Q: How does a nanobody grip a patch of loops, short helices and strand where acidic side chains lie among greasy ones? The target is dTDP-4-dehydrorhamnose 3,5-epimerase from Actinomycetes.

Target sequence: MDSLTIEGAYVFTPRVHGDERGSFHEWFHQDVQQKTGHTFGLAQANCSVSSRGVLRGVHFADVPPGQAKYVTCVRGAIMDVIVDLRVGSPTFGRHEAVRLDPDNRRCLFIAEGLGHAFLALTDDTMVIYLCSEPYTPQREHGVHPLDPELGIAWPSDMEFVISAKDAASPSLAEARESGLLPGYRECLDFYARP

Starting nanobody: EVQLVESGGGLVQPGGSLRLSCAASGFKIMFSFMSWVRQAPGKGLEWIGRINYKGKTKYNPSLESLVTISRDNSKNTLYLQMNSLRAEDTATYYCARGLVRLEGGSSGFDYWGQGTTVTVSS

Predicted structure:
């Protein structure tokens, strides 16, 4: 397990076991909770299939209860991006990008209050992710992924395909000014719960 | 509602310069790829260039030395500066939005302005 510079985001590179029949790896194990120090109860599992250029995010949810995610890419490849949207965080407004694909088999843990986006780098890109809370649209929000203030270095000269909902997302500055973003203190209090 | 409104066209002498504007409403150009396209009388559309969400430009190689695309995100306005104009630059000039496609929408440019006419003549 490797920590990213944003606290609450962690990369897991599973051990792969191979023989003449193929390969096996445990991509999720309950020890994720001990290793990250975050409680993670599985409430929902999602699968998406995306064409090259599909850009999803930046999604976040109200905390409490937030929505922690555990993400892997099982076909194709993604540029996965975490954004620290917790107002008051020492890394507020920073982002980190991680490539996820079936070759590196990386998994990404994303704590409640962090923003999540990904760009499908290939056609037929398949992403599976576990969520700590079910889909709850009233508590789920976004920041526009192309906001220059975020500074995310998406591949240039690529046509992006985004949903109408994501396209209507506010800038980081607007989301902050309107009180839409989660509070860092509230997130820390939530993480400390047993 | 998305709207693009070009302005700044008119009559200009050969060798002159002109700056066109495109006022955008209903969306933020700071999140967008914006292009300039022109159509000379009786001719097809010719792509001039674009500016992406990070402010990086790309130009038609045949026009690259004659044009500059810029924007002012605070005014939500796109600009086209043209220099050393020639009679062959007589055209209707359009701004267009593209390269960020909504799911279910058409590929390419999804919104266009009405155009502004530039005439280069003595």
């Amino acid at each position: 397990m490797d920590s990213l510079t944003i606290e609450g985001a962690y990369v897991f590179t599973p051990r792969v076991h191979g023989d003449e029949r193929g390969s096996f790896h445990e991509w999720f194990h309950q020890d994720v909770q001990q290793k990250t120090g975050h409680t993670f109860g599985l409430a929902q599992a999602n699968c998406s299939v995306s064409s090259r250029g599909v850009l999803r995010g930046v999604h976040f949810a109200d905390v409490p209860p937030g929505q922690a995610k555990y993400v892997t890419c099982v076909r194709g490849a993604i540029m996965d991006v975490i954004v620290d949207l917790r107002v008051g965080s020492p890394t507020f407004g920073r982002h980190e990008a991680v490539r996820l694909d079936p070759d590196n088999r990386r998994c990404l843990f994303i704590a409640e209050g962090l923003g999540h986006a990904f760009l499908a780098l290939t056609d037929d890109t398949m992403v599976i992710y576990l969520c700590s809370e079910p889909y709850t649209p009233q508590r789920e929000h976004g920041v526009h992924p192309l906001d220059p203030e975020l500074g995310i270095a998406w591949p240039s000269d690529m046509e992006f395909v985004i949903s109408a909902k994501d396209a209507a997302s506010p800038s980081l500055a607007e989301a902050r000014e309107s009180g839409l973003l989660p509070g860092y203190r509230e997130c820390l209090d939530f993480y400390a719960r047993p | 509602e998305v709207q693009l409104v070009e302005s700044g066209g008119g009559l200009v002498q050969p060798g002159g310069s002109l700056r066109l504007s495109c006022a955008a409403s209903g969306f933020k150009i700071m999140f967008s790829f914006m292009s300039w396209v022109r159509q000379a009388p009786g001719k097809g559309l010719e792509w001039i260039g674009r500016i992406n969400y990070k402010g990086k430009t790309k130009y038609n190689p045949s026009l690259e030395s004659l044009v500059t695309i810029s924007r002012d995100n605070s005014k939500n306005t796109l600009y086209l500066q043209m220099n050393s104009l020639r009679a062959e630059d007589t055209a209707t000039y359009y701004c267009a939005r593209g390269l960020v496609r909504l799911e279910g929408g058409s590929s390419g440019f999804d919104y266009w302005g009405q155009g502004t006419t530039v005439t280069v003549s003595s």

A: It has to cover nonpolar surface while leaving charged and polar groups with partners or water. All structures and outcomes here are predicted, not measured. Numbering runs sequentially along each chain, with no antibody scheme.

Q: The first round makes the binder swaps Met30Val and Leu102Tyr. Met30 in CDR1 rests on target Pro148, and Leu102 in CDR3 grazes target Ile162, Ser163, Ala164 and Ala167. What happens?

A: The pair ranks far worse than the start, which stays the baseline. No reliable pose emerges, so neither swap can be singled out.

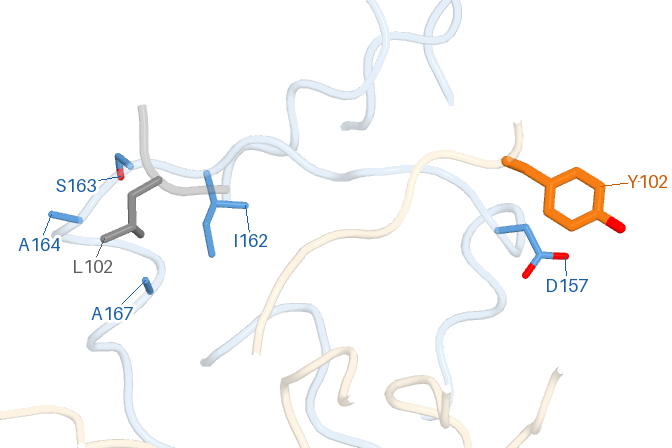
Leu102Tyr laid onto the earlier pose near target Ile162, Ala164 and Ala167, with the old side chain gray, the new orange and the target blue. Throughout, dashed lines are the polar contacts of just the one model drawn; the text counts only contacts that most of the models share.

Q: What about Phe31Gln? This CDR1 ring lies against target His144, Leu146, Asp147, Pro148 and Ser171.

A: The predicted effect is strongly negative, and the binder has no convincing placement. A flexible polar amide probably cannot replace a broad nonpolar face.

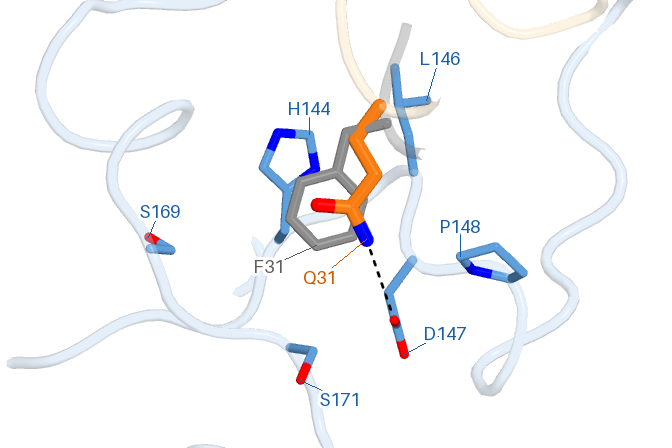
Phe31Gln among target His144, Leu146 and Pro148.

Q: In CDR2, Lys54 only brushes target Ala153. How does Lys54Asn fare?

A: It ranks far better and becomes the baseline. Asn54 has no lasting target contact. Binder Val100 gains packing on target Phe160, while binder Arg50 loses its salt bridge to target Asp157 and binder Leu99 its packing on target Glu159. These shifts do not readily explain the gain.

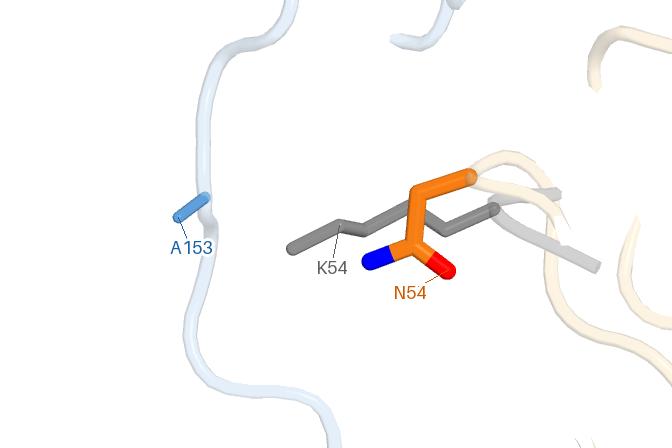
Lys54Asn beside target Ala153.

Q: Its neighbour Tyr53 touches target Leu146 and Trp154 and hydrogen-bonds to the backbone of Ile152 and Trp154. What does Tyr53Phe do?

A: It underperforms in silico. The ring keeps its packing and adds target Phe160, but the hydrogen bonds vanish, and binder Glu103 comes off target Ser163. The hydroxyl likely anchors the ring to the target loop.

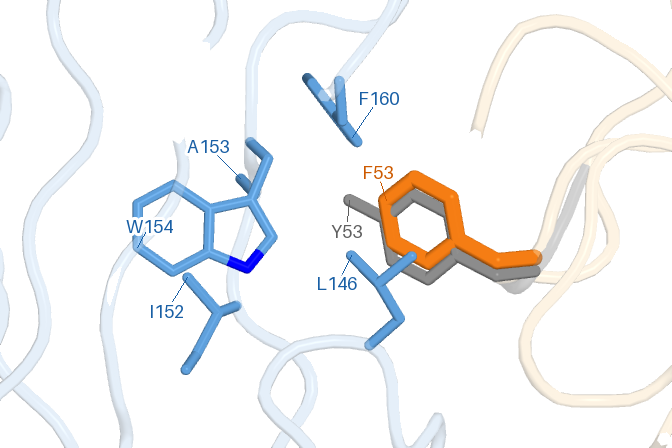
Tyr53Phe with target Leu146, Ile152, Trp154 and Phe160.

Q: Suppose Phe31Thr comes with Leu102Tyr, changing both the ring on target Leu146 and Pro148 and the light contact near target Ala164?

A: That ranks far worse, without a dependable pose. Threonine may be too small to stand in for the ring, though the tyrosine could also contribute.

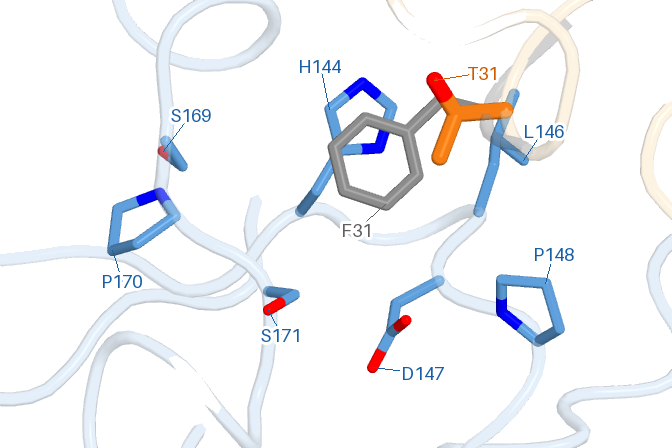
Phe31Thr facing target His144, Leu146 and Pro148.

Q: Binder Lys28 forms a salt bridge with target Glu174, and Phe31 still covers its patch. What of Lys28Arg with Phe31Tyr?

A: The predicted effect is negative. Arg28 keeps the bridge. Tyr31 holds target His144, Leu146 and Asp147 but loses Pro148 and Ser171, while binder Val100 picks up Leu146. The added hydroxyl may displace the ring, but this round cannot separate the swaps.

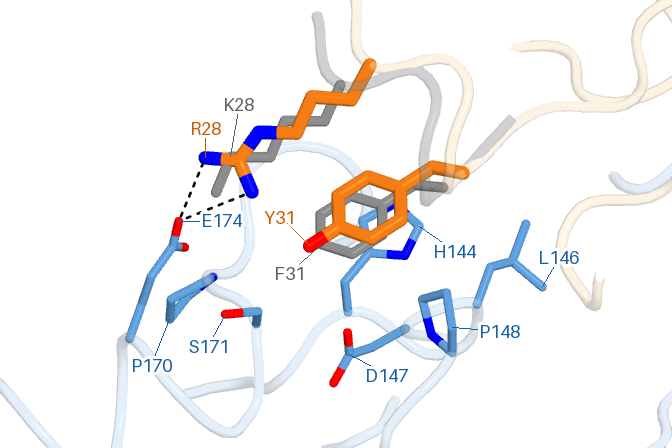
Phe31Tyr and Lys28Arg with target Leu146, Pro148 and Glu174.

Q: In CDR3, Arg101 packs against target Glu159 and Val161, forms a salt bridge with Glu159, and pairs backbones with Phe160 and Ile162. The backbone of binder Gly108 also bonds to Glu159. How do Arg101Asn and Gly108Leu fare together?

A: They underperform heavily in silico, leaving no trustworthy pose. Losing the charge, crowding the glycine position, or both could disturb the loop around Glu159.

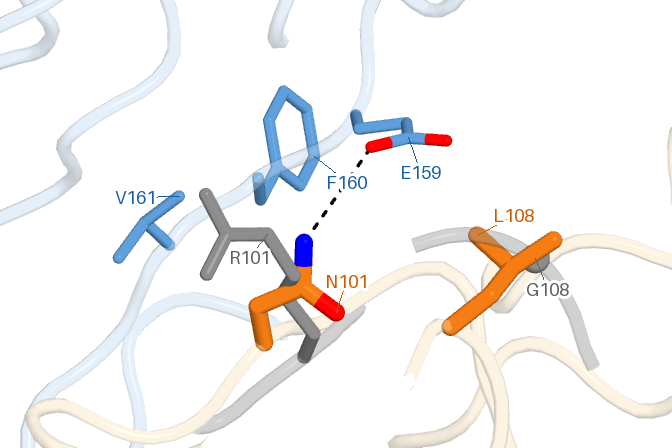
Arg101Asn and Gly108Leu near target Glu159, Phe160 and Val161.

Q: And Tyr53Leu with Leu102Phe? The tyrosine bonds to the target backbone at Ile152 and Trp154, while Leu102 skims the surface around target Ala164.

A: This variant ranks far worse and cannot be placed with confidence. Leucine lacks the hydroxyl and phenylalanine may be too bulky, but their shares are unknown.

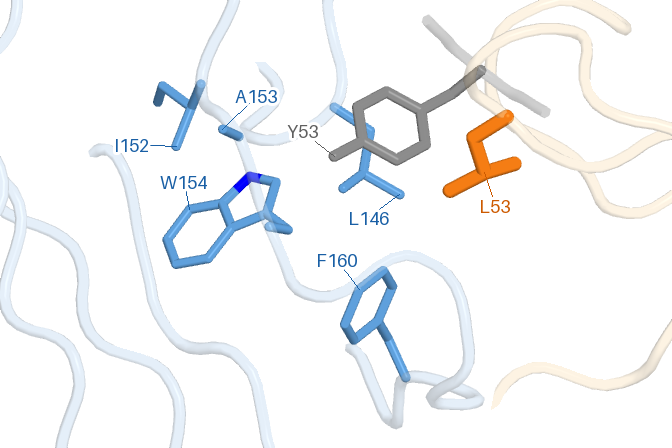
Tyr53Leu near target Leu146, Ile152 and Trp154.

Q: What if Leu102Val alone changes that glancing contact with target Ile162, Ser163, Ala164 and Ala167?

A: It outperforms the baseline in silico and is carried forward. Val102 settles against Ile162, Ala164 and Ala167, and binder Val100 trades target Phe160 for Leu146. A compact, beta-branched side chain favors extended backbone, which plausibly suits a segment paired with a target strand.

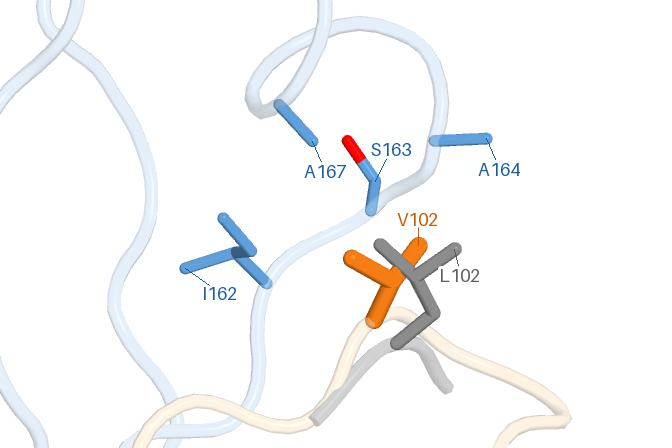
Leu102Val beside target Ile162, Ala164 and Ala167.

Q: Arg101Lys keeps the positive charge where arginine bridges to target Glu159 and lies on Val161. What is the result?

A: It ranks worse. Lysine preserves the packing and backbone bonds but loses the salt bridge, and binder Val100 leaves target Leu146. Arginine's longer reach and forked tip probably meet the carboxylate more easily.

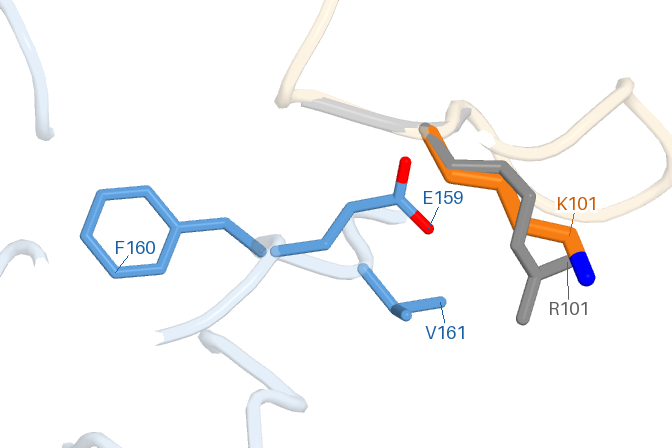
Arg101Lys with target Glu159, Phe160 and Val161.

Q: Phe31Met puts another nonpolar group where the ring meets target His144, Leu146, Asp147, Pro148 and Ser171. How does it compare?

A: The predicted effect is large and negative. Methionine keeps those contacts except Pro148, and binder Val100 loses Leu146. The patch seems to need a flat, rigid shape as well as greasiness.

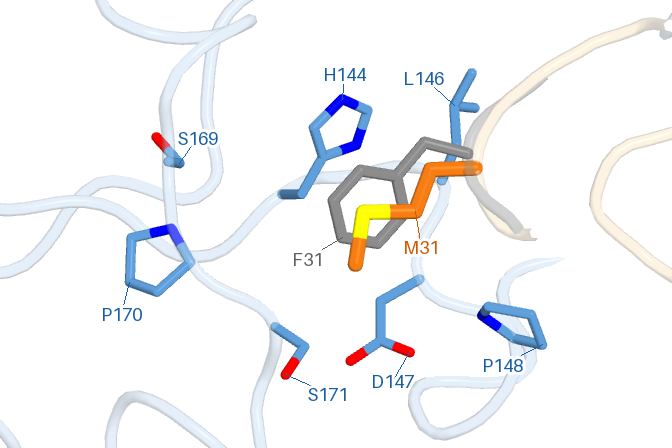
Phe31Met among target His144, Leu146, Pro148 and Ser171.

Q: And Phe31Tyr by itself, at that same patch?

A: It ranks far worse, this time with no reliable pose. The hydroxyl appears poorly tolerated, although the contacts do not say why the earlier tyrosine variant keeps a pose.

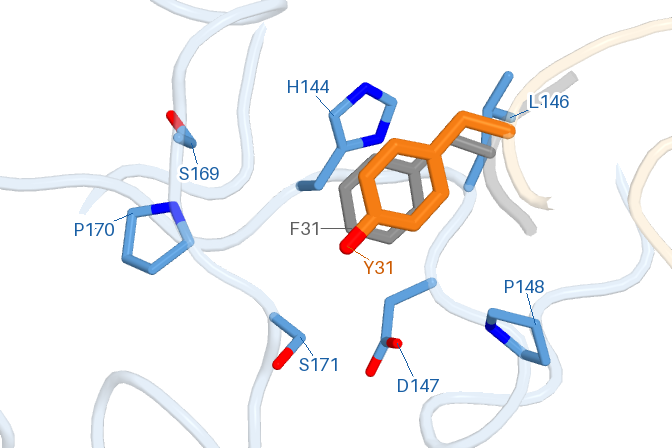
Phe31Tyr facing target His144, Leu146, Pro148 and Ser171.

Q: Binder Asn54 has no steady partner. What happens with the reversal, Asn54Lys?

A: It underperforms in silico, even though the lysine now touches target Gly151. Asparagine is preferred in both comparisons, perhaps through an effect on the shape of CDR2.

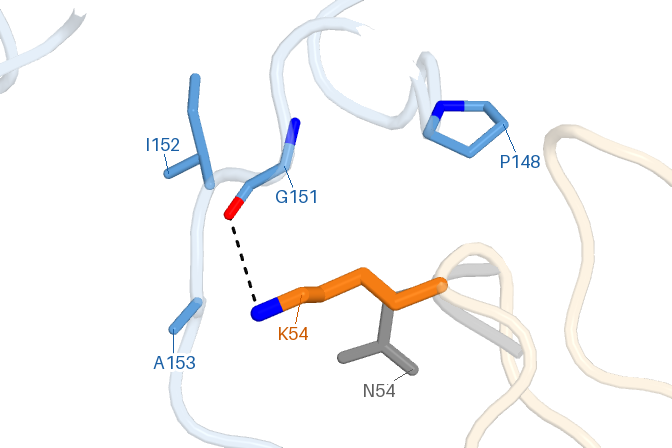
Asn54Lys near target Gly151, Ile152 and Ala153.

Q: Arg50 in CDR2 now only grazes target Ser156. What does Arg50Ser do?

A: The predicted effect is sharply negative, and no credible pose remains. So faint a contact does not account for that. Arginine might support neighbouring binder loops or complement this acidic stretch of target.

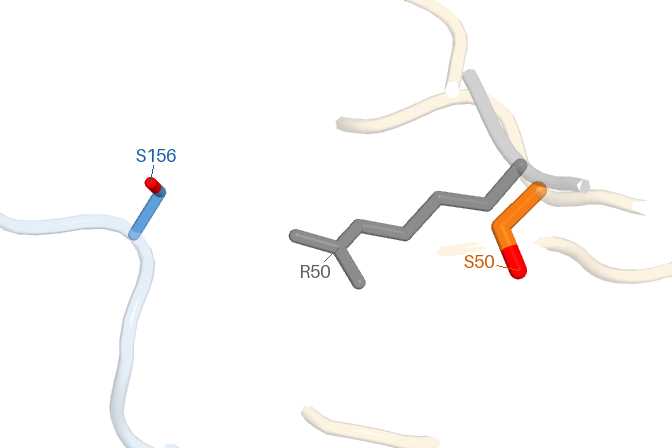
Arg50Ser beside target Ser156.

Q: How about Lys28Arg with Ile29Phe? Lys28 pairs with target Glu174, while Ile29 has no consistent target contact.

A: The pair ranks better and becomes the baseline. Arg28 keeps the salt bridge, and Phe29 finds no steady target partner either. Binder Arg50 gains a hydrogen bond to the backbone of target Ser156, while binder Tyr53 loses its packing on target Trp154. CDR1 may sit more favorably, but neither swap can take the credit alone.

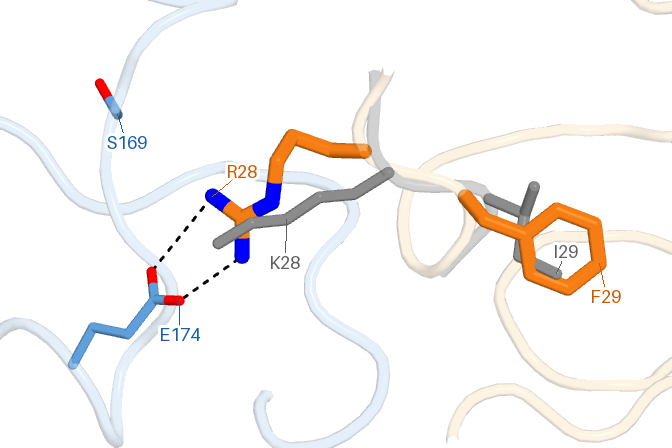
Lys28Arg and Ile29Phe with target Ser169 and Glu174.

Q: Which design ranks best overall?

A: The one carrying Lys28Arg, Ile29Phe, Lys54Asn and Leu102Val. It ranks far better than the start, and its interface is predicted with confidence.

Final sequence: EVQLVESGGGLVQPGGSLRLSCAASGFRFMFSFMSWVRQAPGKGLEWIGRINYNGKTKYNPSLESLVTISRDNSKNTLYLQMNSLRAEDTATYYCARGLVRVEGGSSGFDYWGQGTTVTVSS

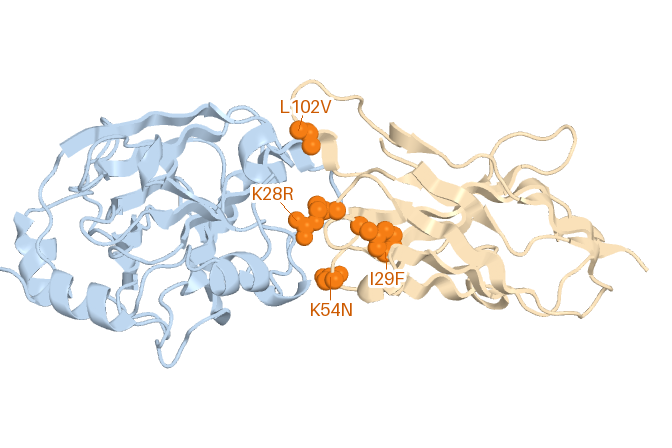
The whole final complex, with the target pale blue, the binder pale orange and side chains that differ from the start as orange spheres.

Q: So what does this target want from a binder?

A: The predictions favor a CDR3 whose backbone, at positions 99, 101 and 103, pairs with target Phe160 and Ile162. Along it, Val100 and Val102 supply compact nonpolar packing, while Arg101, Ser107 and the Gly108 backbone engage target Glu159.

In the other binder loops, they favor Phe31 on the target patch around Leu146, Met30 on target Pro148, and a positive residue at 28 facing target Glu174, best seen as Arg28 together with Phe29. Tyr53 should keep its hydroxyl for the target backbone. Arg50 and Asn54 are preferred despite little or no direct contact.

They disfavor polar, flexible or hydroxyl-bearing replacements for Phe31, lysine at 54 or 101, and serine at 50. Aromatic residues at 102 and leucine at 108 appear only in poorly ranked pairs, so the case against them is less certain.